# Shaping a nanobody against a DUF433 protein

The target is a DUF433 domain-containing protein from unclassified Bacteroidota.

Target sequence: MELRRIVSQNPNVHSGDLVFAGTRVPVRHLVAYLKGGDSLDVFLEHFPTVERRQAEAFLEETEHDMEKRLNQEGPRADSASAR

Starting nanobody, numbered sequentially along the chain: QVQLQQSGGGLVQAGGSLRLSCAASGRTSSIVFVGWFRQAPGKEREFVGGILWRPGLATYADSVRGRFTISRDDAKATVYLQMNSLKPEDTAVYYCATPPPHSDDFRPSDFDIWGQGTQVTVSS

Predicted starting complex, target first:
Amino acid sequence: MELRRIVSQNPNVHSGDLVFAGTRVPVRHLVAYLKGGDSLDVFLEHFPTVERRQAEAFLEETEHDMEKRLNQEGPRADSASAR
Amino acid sequence: QVQLQQSGGGLVQAGGSLRLSCAASGRTSSIVFVGWFRQAPGKEREFVGGILWRPGLATYADSVRGRFTISRDDAKATVYLQMNSLKPEDTAVYYCATPPPHSDDFRPSDFDIWGQGTQVTVSS
């Protein structure tokens, strides 16, 4: 799923907070619910403008993003072993 | 339905502290978010901060960040606004409010249940 279908930012929405695309619901609300021990189902019940597939895609993208960062950059890419 | 009863407030010197309370009654299990608003004379009502009930996550307007703290006591169904390092510019009537269920936009117009208001006056 494209990033712009998952999340968005606009200075006029919560001072530019990262929100779920098409909503005014900050992404950090999902994180807070999960950290507090509430299920995705409880979050979606409380914030029904967020689609389940958006919330799931956000969670999956976070994992993929961390994997990309680990694989792409780092001191090992700066090794002078070539030459 | 939910009712909100406010307490606290009053007159304090600049640099002082006050704690406001907002006690909810009725169908308190339906509360998702409690917001604090304030209105100074001749000004529009403005958002001060609020708290997501379930996780206890608080958010704040830039003008009060670092000085005000919002918390809740689940057993008492009560939200607190702790105001520290008060300035004359904080003088206003303070309101707590909650939006209806399924609301995801926490603008003042989205809130339908309001406390009665509490005057806070900060003298220089």
């Amino acid at each position: 799923m494209e990033l712009r279908r998952i999340v968005s930012q606009n200075p006029n929405v919560h001072s530019g907070d990262l929100v779920f695309a098409g909503t005014r619901v900050p992404v950090r609300h999902l994180v807070a619910y999960l950290k507090g021990g509430d299920s995705l189902d409880v979050f979606l019940e409380h914030f029904p403008t967020v689609e389940r597939r958006q919330a799931e895609a956000f969670l999956e993208e976070t994992e993929h993003d961390m994997e990309k960062r680990l694989n792409q950059e780092g001191p090992r890419a700066d090794s002078a072993s070539a030459r | 339905q939910v009712q909100l009863q406010q307490s606290g407030g009053g007159l304090v010197q600049a640099g002082g502290s006050l704690r406001l309370s907002c006690a909810a009654s009725g169908r308190t299990s339906s509360i998702v978010f409690v917001g604090w608003f304030r209105q100074a004379p001749g000004k529009e009502r403005e958002f001060v901060g609020g708290i997501l009930w379930r996780p206890g996550l608080a958010t704040y307007a830039d003008s009060v960040r670092g000085r005000f703290t919002i918390s809740r006591d689940d057993a008492k169904a009560t939200v607190y606004l702790q105001m520290n390092s008060l300035k004359p510019e904080d003088t206003a009537v303070y309101y707590c409010a909650t939006p209806p269920p399924h609301s995801d936009d926490f603008r003042p117009s989205d809130f339908d249940i309001w406390g009665q208001g509490t005057q806070v006056t900060v003298s220089s």

Every structure and every change in binding described here is computed, not measured.

## 1. R54H/P55W

Say we build R54H/P55W into the starting nanobody, our first incumbent. Is the prediction a gain, a loss or no real change in binding? A large loss.

Both positions lie in CDR2, the binder's second binding loop. R54 rests against the target's Y33 and H46 and forms a salt bridge with its D38, while P55 sits on the target's helix at A32 and Y33. The mutant cannot be placed reliably on the target. Giving up a positive charge and replacing a compact ring with a bulky one could each contribute.

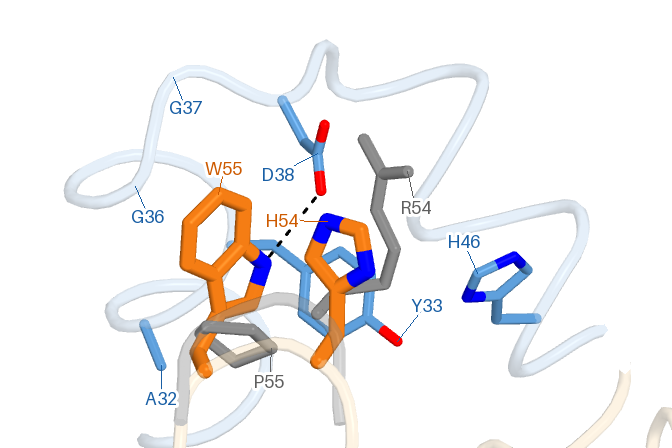
R54H/P55W near target residues A32, Y33, D38 and H46, with old side chains in gray, new ones in orange and the target's in blue. Each close-up shows one of several predicted models, with close polar atoms joined by dashes; some don't hold up in repeat predictions, and the text doesn't count them.

## 2. V32W/L52H/R54I/L57N

Is V32W/L52H/R54I/L57N expected to harm or help the complex? To harm it badly.

In the incumbent, V32 of CDR1 meets the target's H46 and F47. In CDR2, L52 lies against the target's H29, and L57 against its R28 and A32. The mutant enlarges the valine, makes both leucines polar and removes R54's charge. No dependable complex emerges, and the damage cannot be assigned to any one substitution.

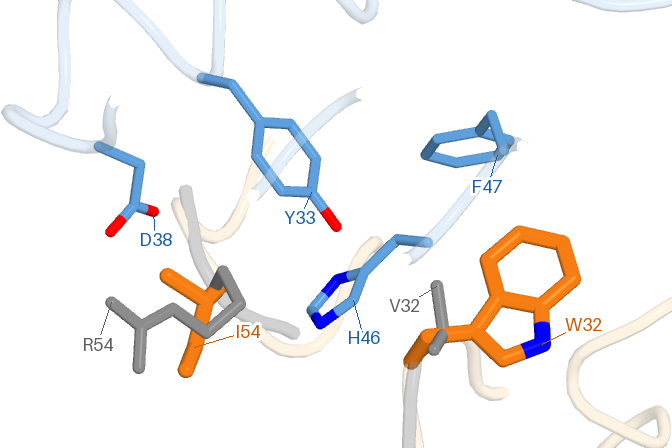
R54I and V32W, overlaid on the incumbent's pose, with target residues Y33, D38, H46 and F47.

## 3. P101K

True or false: the P101K mutant and the incumbent are predicted to bind about equally? False; the mutant comes out worse.

The binder's P101 is in CDR3 and has no consistent contact with the target, and the mutant's placement is uncertain, so contacts do not explain the loss. Proline restricts the backbone, and it may help shape this version of the loop.

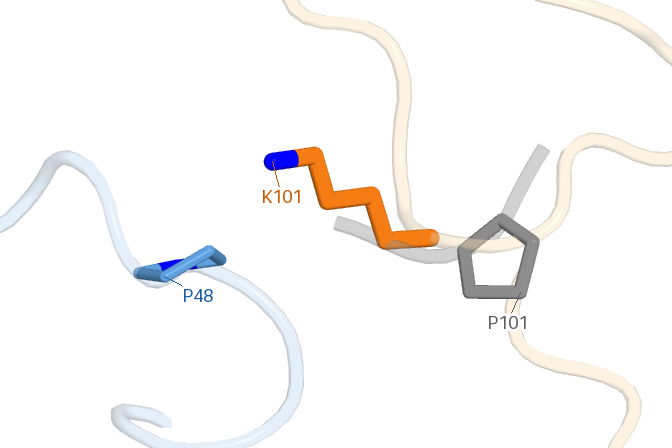
P101K beside the target's P48.

## 4. R54Y

Where should R54Y rank against the incumbent in predicted binding? Far below it.

This mutant changes only the CDR2 arginine, and that is enough to leave the binder without a convincing position. Tyrosine might seem a good neighbour for the target's Y33 and H46, but it cannot form a salt bridge with the target's D38. The site probably suits arginine's combination of a flexible stem and a charged tip.

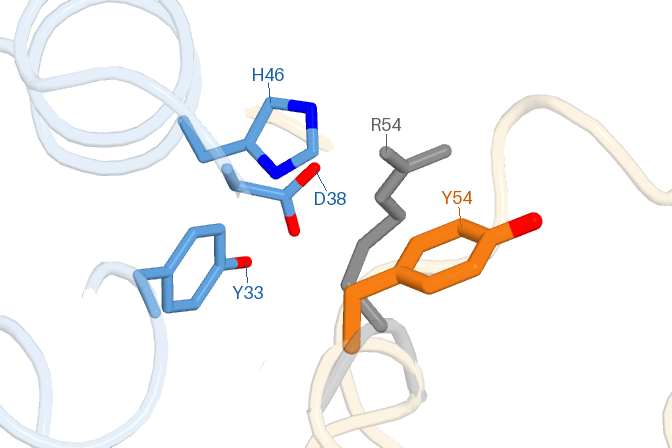
R54Y, overlaid on the incumbent's pose, among target residues Y33, D38 and H46.

## 5. H102W

What would you predict H102W does to complex formation? It is computed to make little difference, so the incumbent stays.

H102 in the binder's CDR3 leans on the target's P48. Tryptophan, despite its larger surface, only grazes that proline. The position appears to have room for a big ring, but the extra size brings no extra packing.

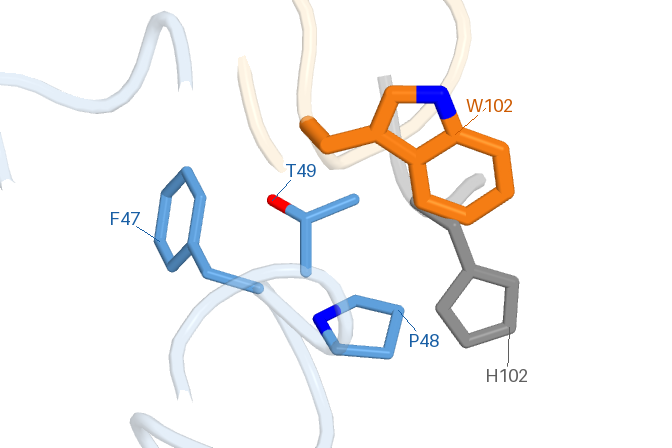
H102W with target residues F47, P48 and T49, the incumbent overlaid on the mutant's pose.

## 6. V32W

Suppose we introduce V32W alone. Should we expect a gain, a loss or much the same binding? A large loss.

The binder's small, branched V32 fits against the target's H46 and F47. With tryptophan there, no trustworthy arrangement of the two proteins is found. Both side chains are hydrophobic, so the likely problem is size: this part of CDR1 may sit too close to the target to hold a double ring.

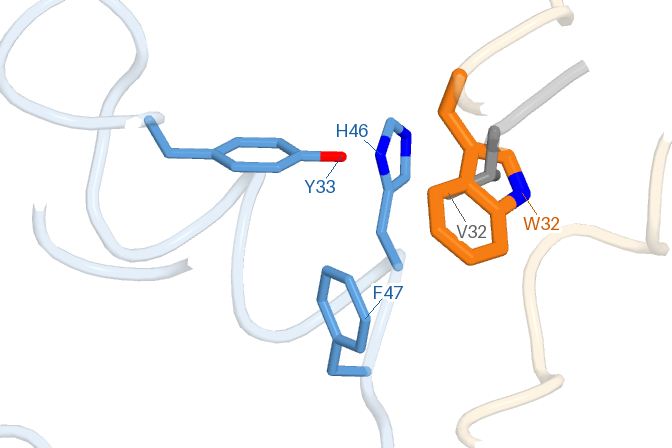
V32W next to target residues Y33, H46 and F47.

## 7. R54H

Is R54H, on its own, helpful or harmful to the modelled complex? Harmful, though less so than R54H/P55W.

The binder's new histidine still lies against the target's Y33 and H46, but contact with its D38 is gone, salt bridge included. Histidine is shorter than arginine and mostly uncharged at neutral pH. Since the ring contacts survive, the loss suggests that reaching the aspartate is an important part of arginine's job.

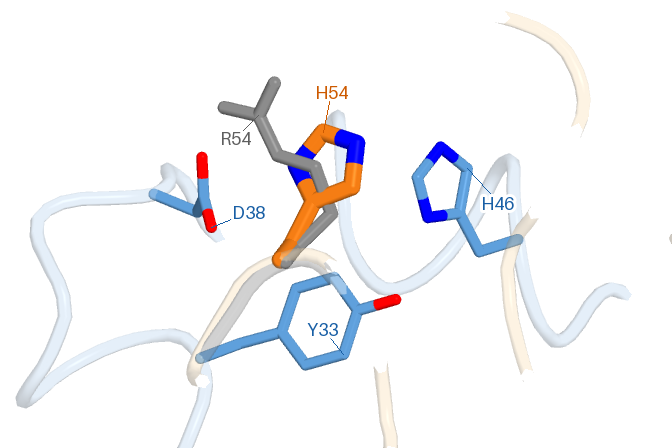
R54H with target residues Y33, D38 and H46.

## 8. P55D/L57V/D105T/F106Y

Is it true that P55D/L57V/D105T/F106Y and the incumbent should bind about equally? No; the mutant is predicted to bind far worse.

In CDR2, it puts a charge where proline met the target's A32 and Y33, and shortens L57. In CDR3, it removes D105's salt bridge to the target's R24 and adds a hydroxyl to F106, which touched the target's F47. The resulting model is too uncertain to show which substitution matters.

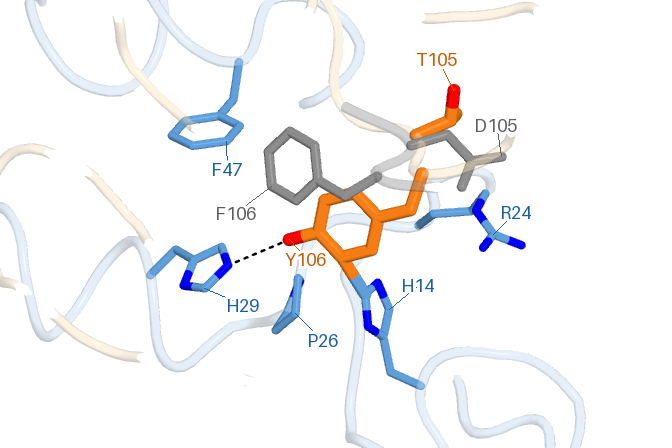
F106Y and D105T near target residues H14, R24, H29 and F47.

## 9. D104G/F106H

How should D104G/F106H rank against the incumbent? Far above it in predicted binding, and it becomes the new incumbent.

The binder's D104 sat against the target's V25 and hydrogen-bonded to its T49; G104 instead uses its backbone to hydrogen-bond to the target's H14. Binder position 106 also changes partners, from the target's F47 to H14. The binder's unchanged D105 now touches H14 and bonds to its backbone, while L52 picks up the target's Y33.

CDR3 has thus engaged another target loop. Glycine's small size and backbone freedom may allow the approach, and histidine may suit this polar spot better than phenylalanine, but neither substitution is tested alone.

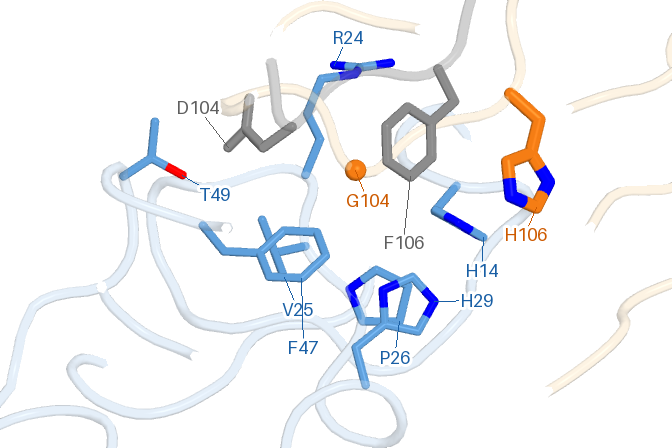
D104G/F106H with target residues including H14, R24, V25, F47 and T49.

## 10. H102F/S103N

What is the likely effect of H102F/S103N on complex formation? It is predicted to be strongly disfavoured.

In CDR3, position 102 trades the target's P48 and T49 for its F47, and position 103 goes from brushing F47 to brushing the target's R24, V25 and T49. The binder's P101 settles onto P48, but its D105 lets go of the target's H14, and its L52 of the target's Y33. The pair seems to shift the loop at the expense of recently gained contacts.

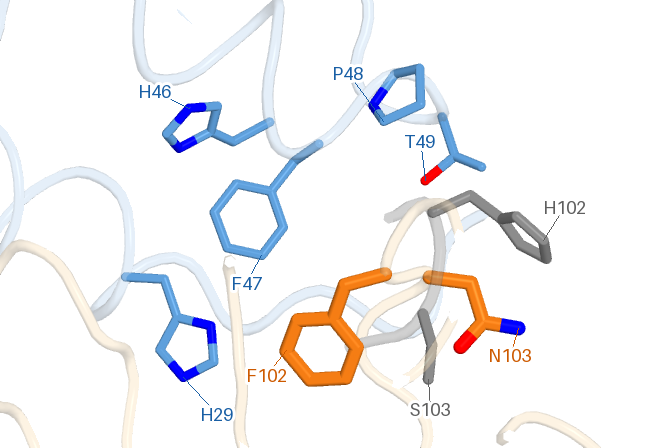
H102F/S103N near target residues H46, F47, P48 and T49.

## 11. L52T/L57I/H102L/H106N

Say we engineer in L52T/L57I/H102L/H106N. Does predicted binding rise, fall or hold steady? It falls sharply.

The incumbent's L52 nestles among the target's H29, Y33 and F47, and its L57 covers the target's A32. In CDR3, H102 meets the target's P48 and T49, and H106 its H14. The mutant shrinks or reshapes the leucines and removes both rings. Poorer packing is plausible, although there is no reliable structure to confirm it.

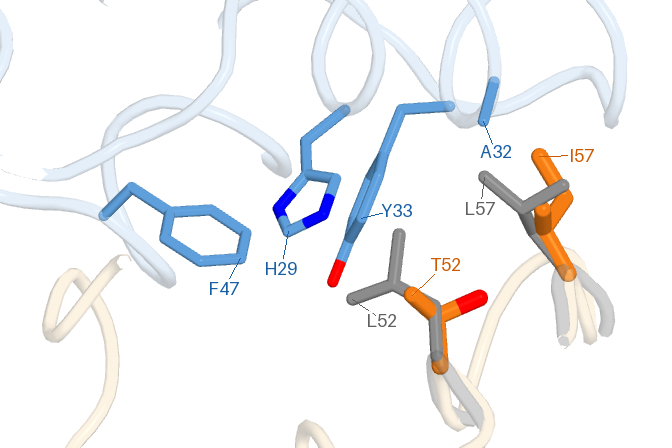
L52T and L57I, overlaid on the incumbent's pose, with target residues H29, A32, Y33 and F47.

## 12. S103N/D105S

Does S103N/D105S help or hurt the computed complex? It hurts.

The binder's D105 holds a salt bridge to the target's R24 and a hydrogen bond to the backbone of its H14. The shorter, neutral serine only skims those residues, and N103 makes only glancing contacts. Nearby, the binder's H102 swaps the target's P48 for F47, while its L52 and R107 slip off the target's Y33 and R24, respectively. Either the lost charge or a shifted CDR3 could be responsible.

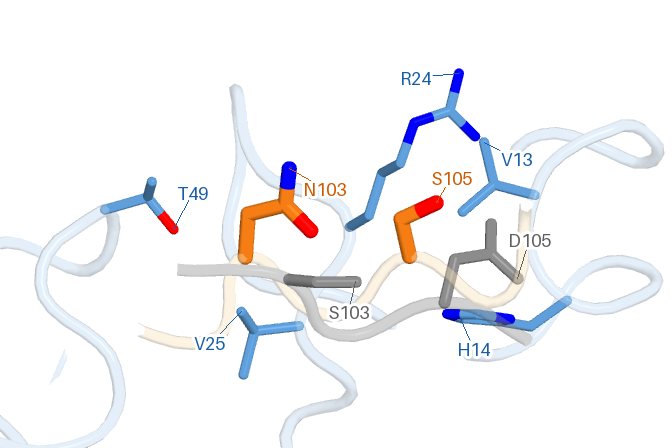
S103N/D105S with target residues H14, R24, V25 and T49.

## 13. L52S/R107E

True or false: L52S/R107E matches the incumbent in predicted binding? False; it is far worse.

The binder's R107, in CDR3, sits near the target's R24, so glutamate would seem to turn repulsion into attraction. But the mutant also reduces L52 to a small polar serine, probably leaving a gap beside the target's H29, Y33 and F47. It finds no clear binding position, and any benefit from the charge swap is impossible to see.

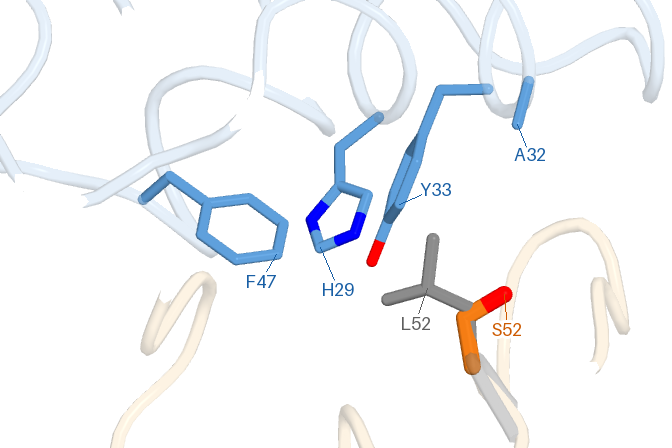
L52S, overlaid on the incumbent's pose, facing target residues H29, A32, Y33 and F47.

## 14. A58T/S103N

Does A58T/S103N belong above, below or level with the incumbent? Below it in modelled binding.

Binder position 58, in CDR2, has no lasting target contact before or after, and position 103 loses its faint touch on the target's F47. The clearer changes are indirect: the binder's D105 leaves the target's H14, and R107 no longer rests on the target's R24. Every mutant carrying S103N has lost ground, which casts suspicion on that substitution without isolating it.

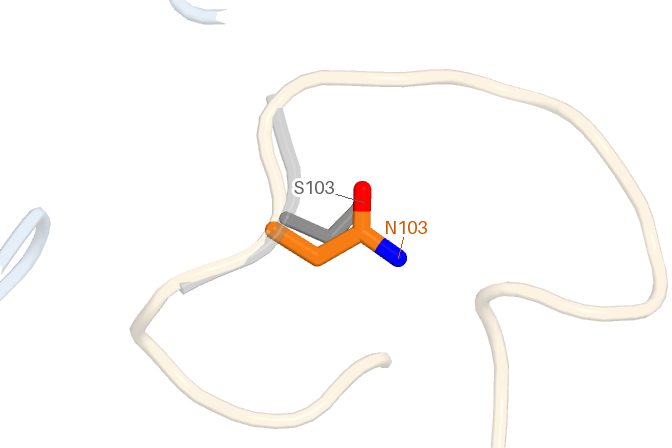
S103N, with no target residue close enough to draw.

## 15. V32Y/L52N/P101H/D105H

How would you expect V32Y/L52N/P101H/D105H to affect complex formation? The prediction goes heavily against it.

No well-defined complex is available to inspect. Tyrosine at binder position 32 may crowd the target's H46 and F47, as tryptophan seemed to, and N52 puts a polar amide where leucine lay among rings. In CDR3, P101H replaces a lightly touching proline, and D105H removes the acidic partner of the target's R24. Their separate costs are unknown.

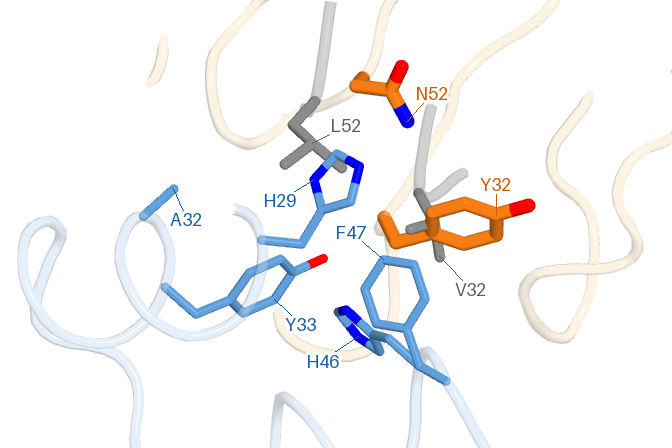
V32Y and L52N with target residues H29, A32, Y33, H46 and F47.

## 16. P99V/P101K/H102F/D105S

Suppose we put P99V/P101K/H102F/D105S into CDR3. Gain, loss or no real change? A predicted gain, and this mutant takes over as the incumbent.

Where P101 only grazed the target, K101 hydrogen-bonds to the backbone of the target's E45 and lies along its P48. F102 moves from the target's P48 and T49 onto F47 and makes a backbone-to-backbone hydrogen bond with its H46. The binder's L57 regains the target's R28, while position 99 still has no steady partner.

In exchange, S105 gives up the bonds to the target's R24 and H14, and the binder's R54 leaves H46. Its R107 also parts from R24, ending a like-charge encounter.

P101K lost on its own, and H102F and D105S each lost alongside S103N. Their value probably depends on the surrounding loop, which here may be better placed to bond with the end of the target's helix. No single substitution can take the credit.

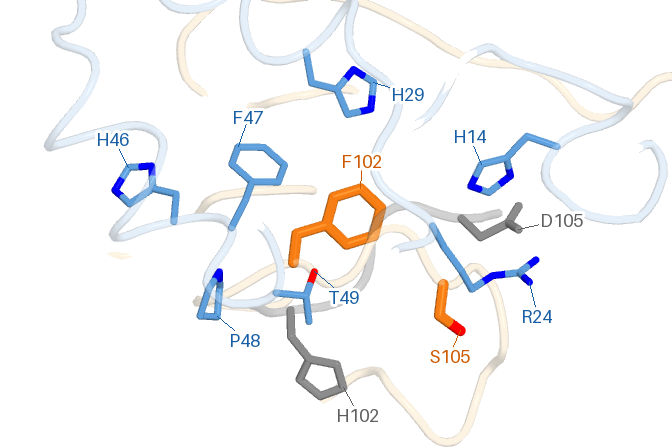
H102F and D105S with target residues including H14, R24, H46, F47 and P48.

## 17. P100T

Is P100T predicted to be harmful or helpful to the complex? Helpful, so it is carried forward into a new incumbent.

Neither proline nor threonine at this CDR3 position stays in contact with the target, so direct contacts offer no explanation. One possibility is that removing the proline's constraint lets the binder's neighbouring K101 and F102 sit more comfortably.

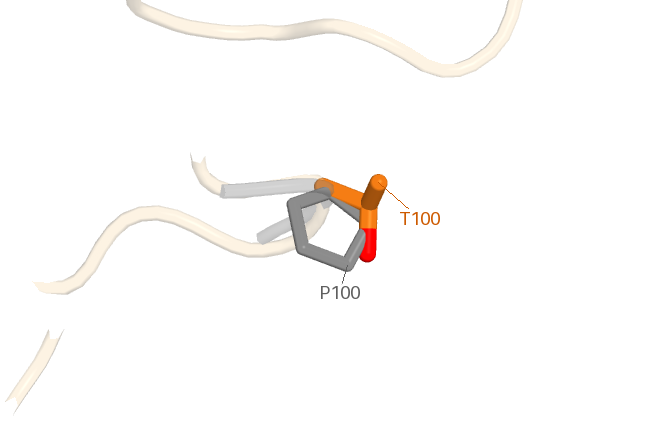
P100T, with no target residue within drawing range.

## 18. P55L

Would it be true to say that P55L and the incumbent bind about equally? No; the mutant is computed to bind far worse.

Leucine touches the target's A32 and Y33 just as proline did. However, the binder's L57 comes away from the target's R28 and A32, and K101 loses a salt bridge that it makes with the target's E45 in the incumbent. Proline's compact, rigid ring probably shapes CDR2 in a way that another hydrophobic side chain does not.

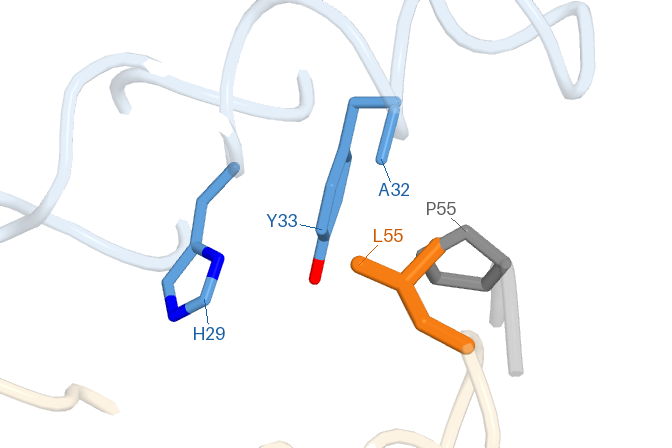
P55L against target residues H29, A32 and Y33.

## 19. H106Y

Where does H106Y rank against the incumbent in expected binding? About level, and the incumbent is kept.

Histidine and tyrosine at this CDR3 position both rest against the target's H14. In the present loop, a flat ring with a polar group appears sufficient, with no special need for histidine.

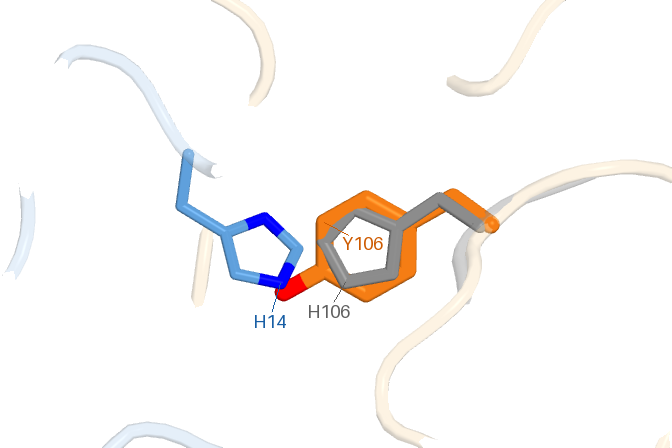
H106Y beside the target's H14.

## The resulting design

The best design is mutant 17, which carries P99V/P100T/P101K/H102F/D104G/D105S/F106H, all in CDR3. It is predicted to bind far better than the starting nanobody, and its interface is modelled with confidence.

Final sequence: QVQLQQSGGGLVQAGGSLRLSCAASGRTSSIVFVGWFRQAPGKEREFVGGILWRPGLATYADSVRGRFTISRDDAKATVYLQMNSLKPEDTAVYYCATVTKFSGSHRPSDFDIWGQGTQVTVSS

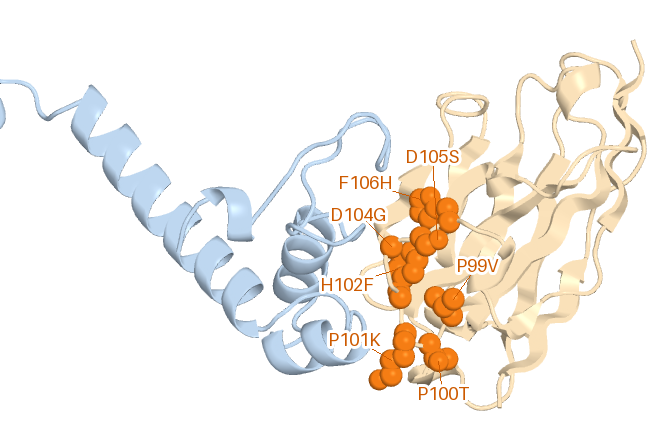
The final complex, with the target in pale blue, the binder in pale orange and side chains that differ from the start as orange spheres.

## What this target wants from a binder

The predictions favour keeping the original CDR1 and CDR2 contacts. That means a small hydrophobic V32 against the target's H46 and F47, and leucines at binder positions 52 and 57 along the target helix bearing R28, H29 and A32. It also means P55 over the target's A32 and Y33, and the long, positive R54 reaching its D38. Single substitutions support the choices at binder positions 32, 54 and 55; the leucines were changed only in combinations.

In CDR3, the predictions favour a loop with fewer prolines that makes backbone hydrogen bonds. K101 offers a positive charge to the target's E45, F102 puts a ring on its F47 while bonding to the backbone of its H46, and G104 approaches its H14, accompanied by histidine or tyrosine at binder position 106. The original salt bridge to the target's R24 is dispensable in this setting.

They argue against bulky rings at binder position 32, replacing R54 or P55 and, less certainly, polar residues at 52 or asparagine at 103. They also favour judging CDR3 substitutions together, since one that loses ground alone can belong to a better loop once its neighbours change.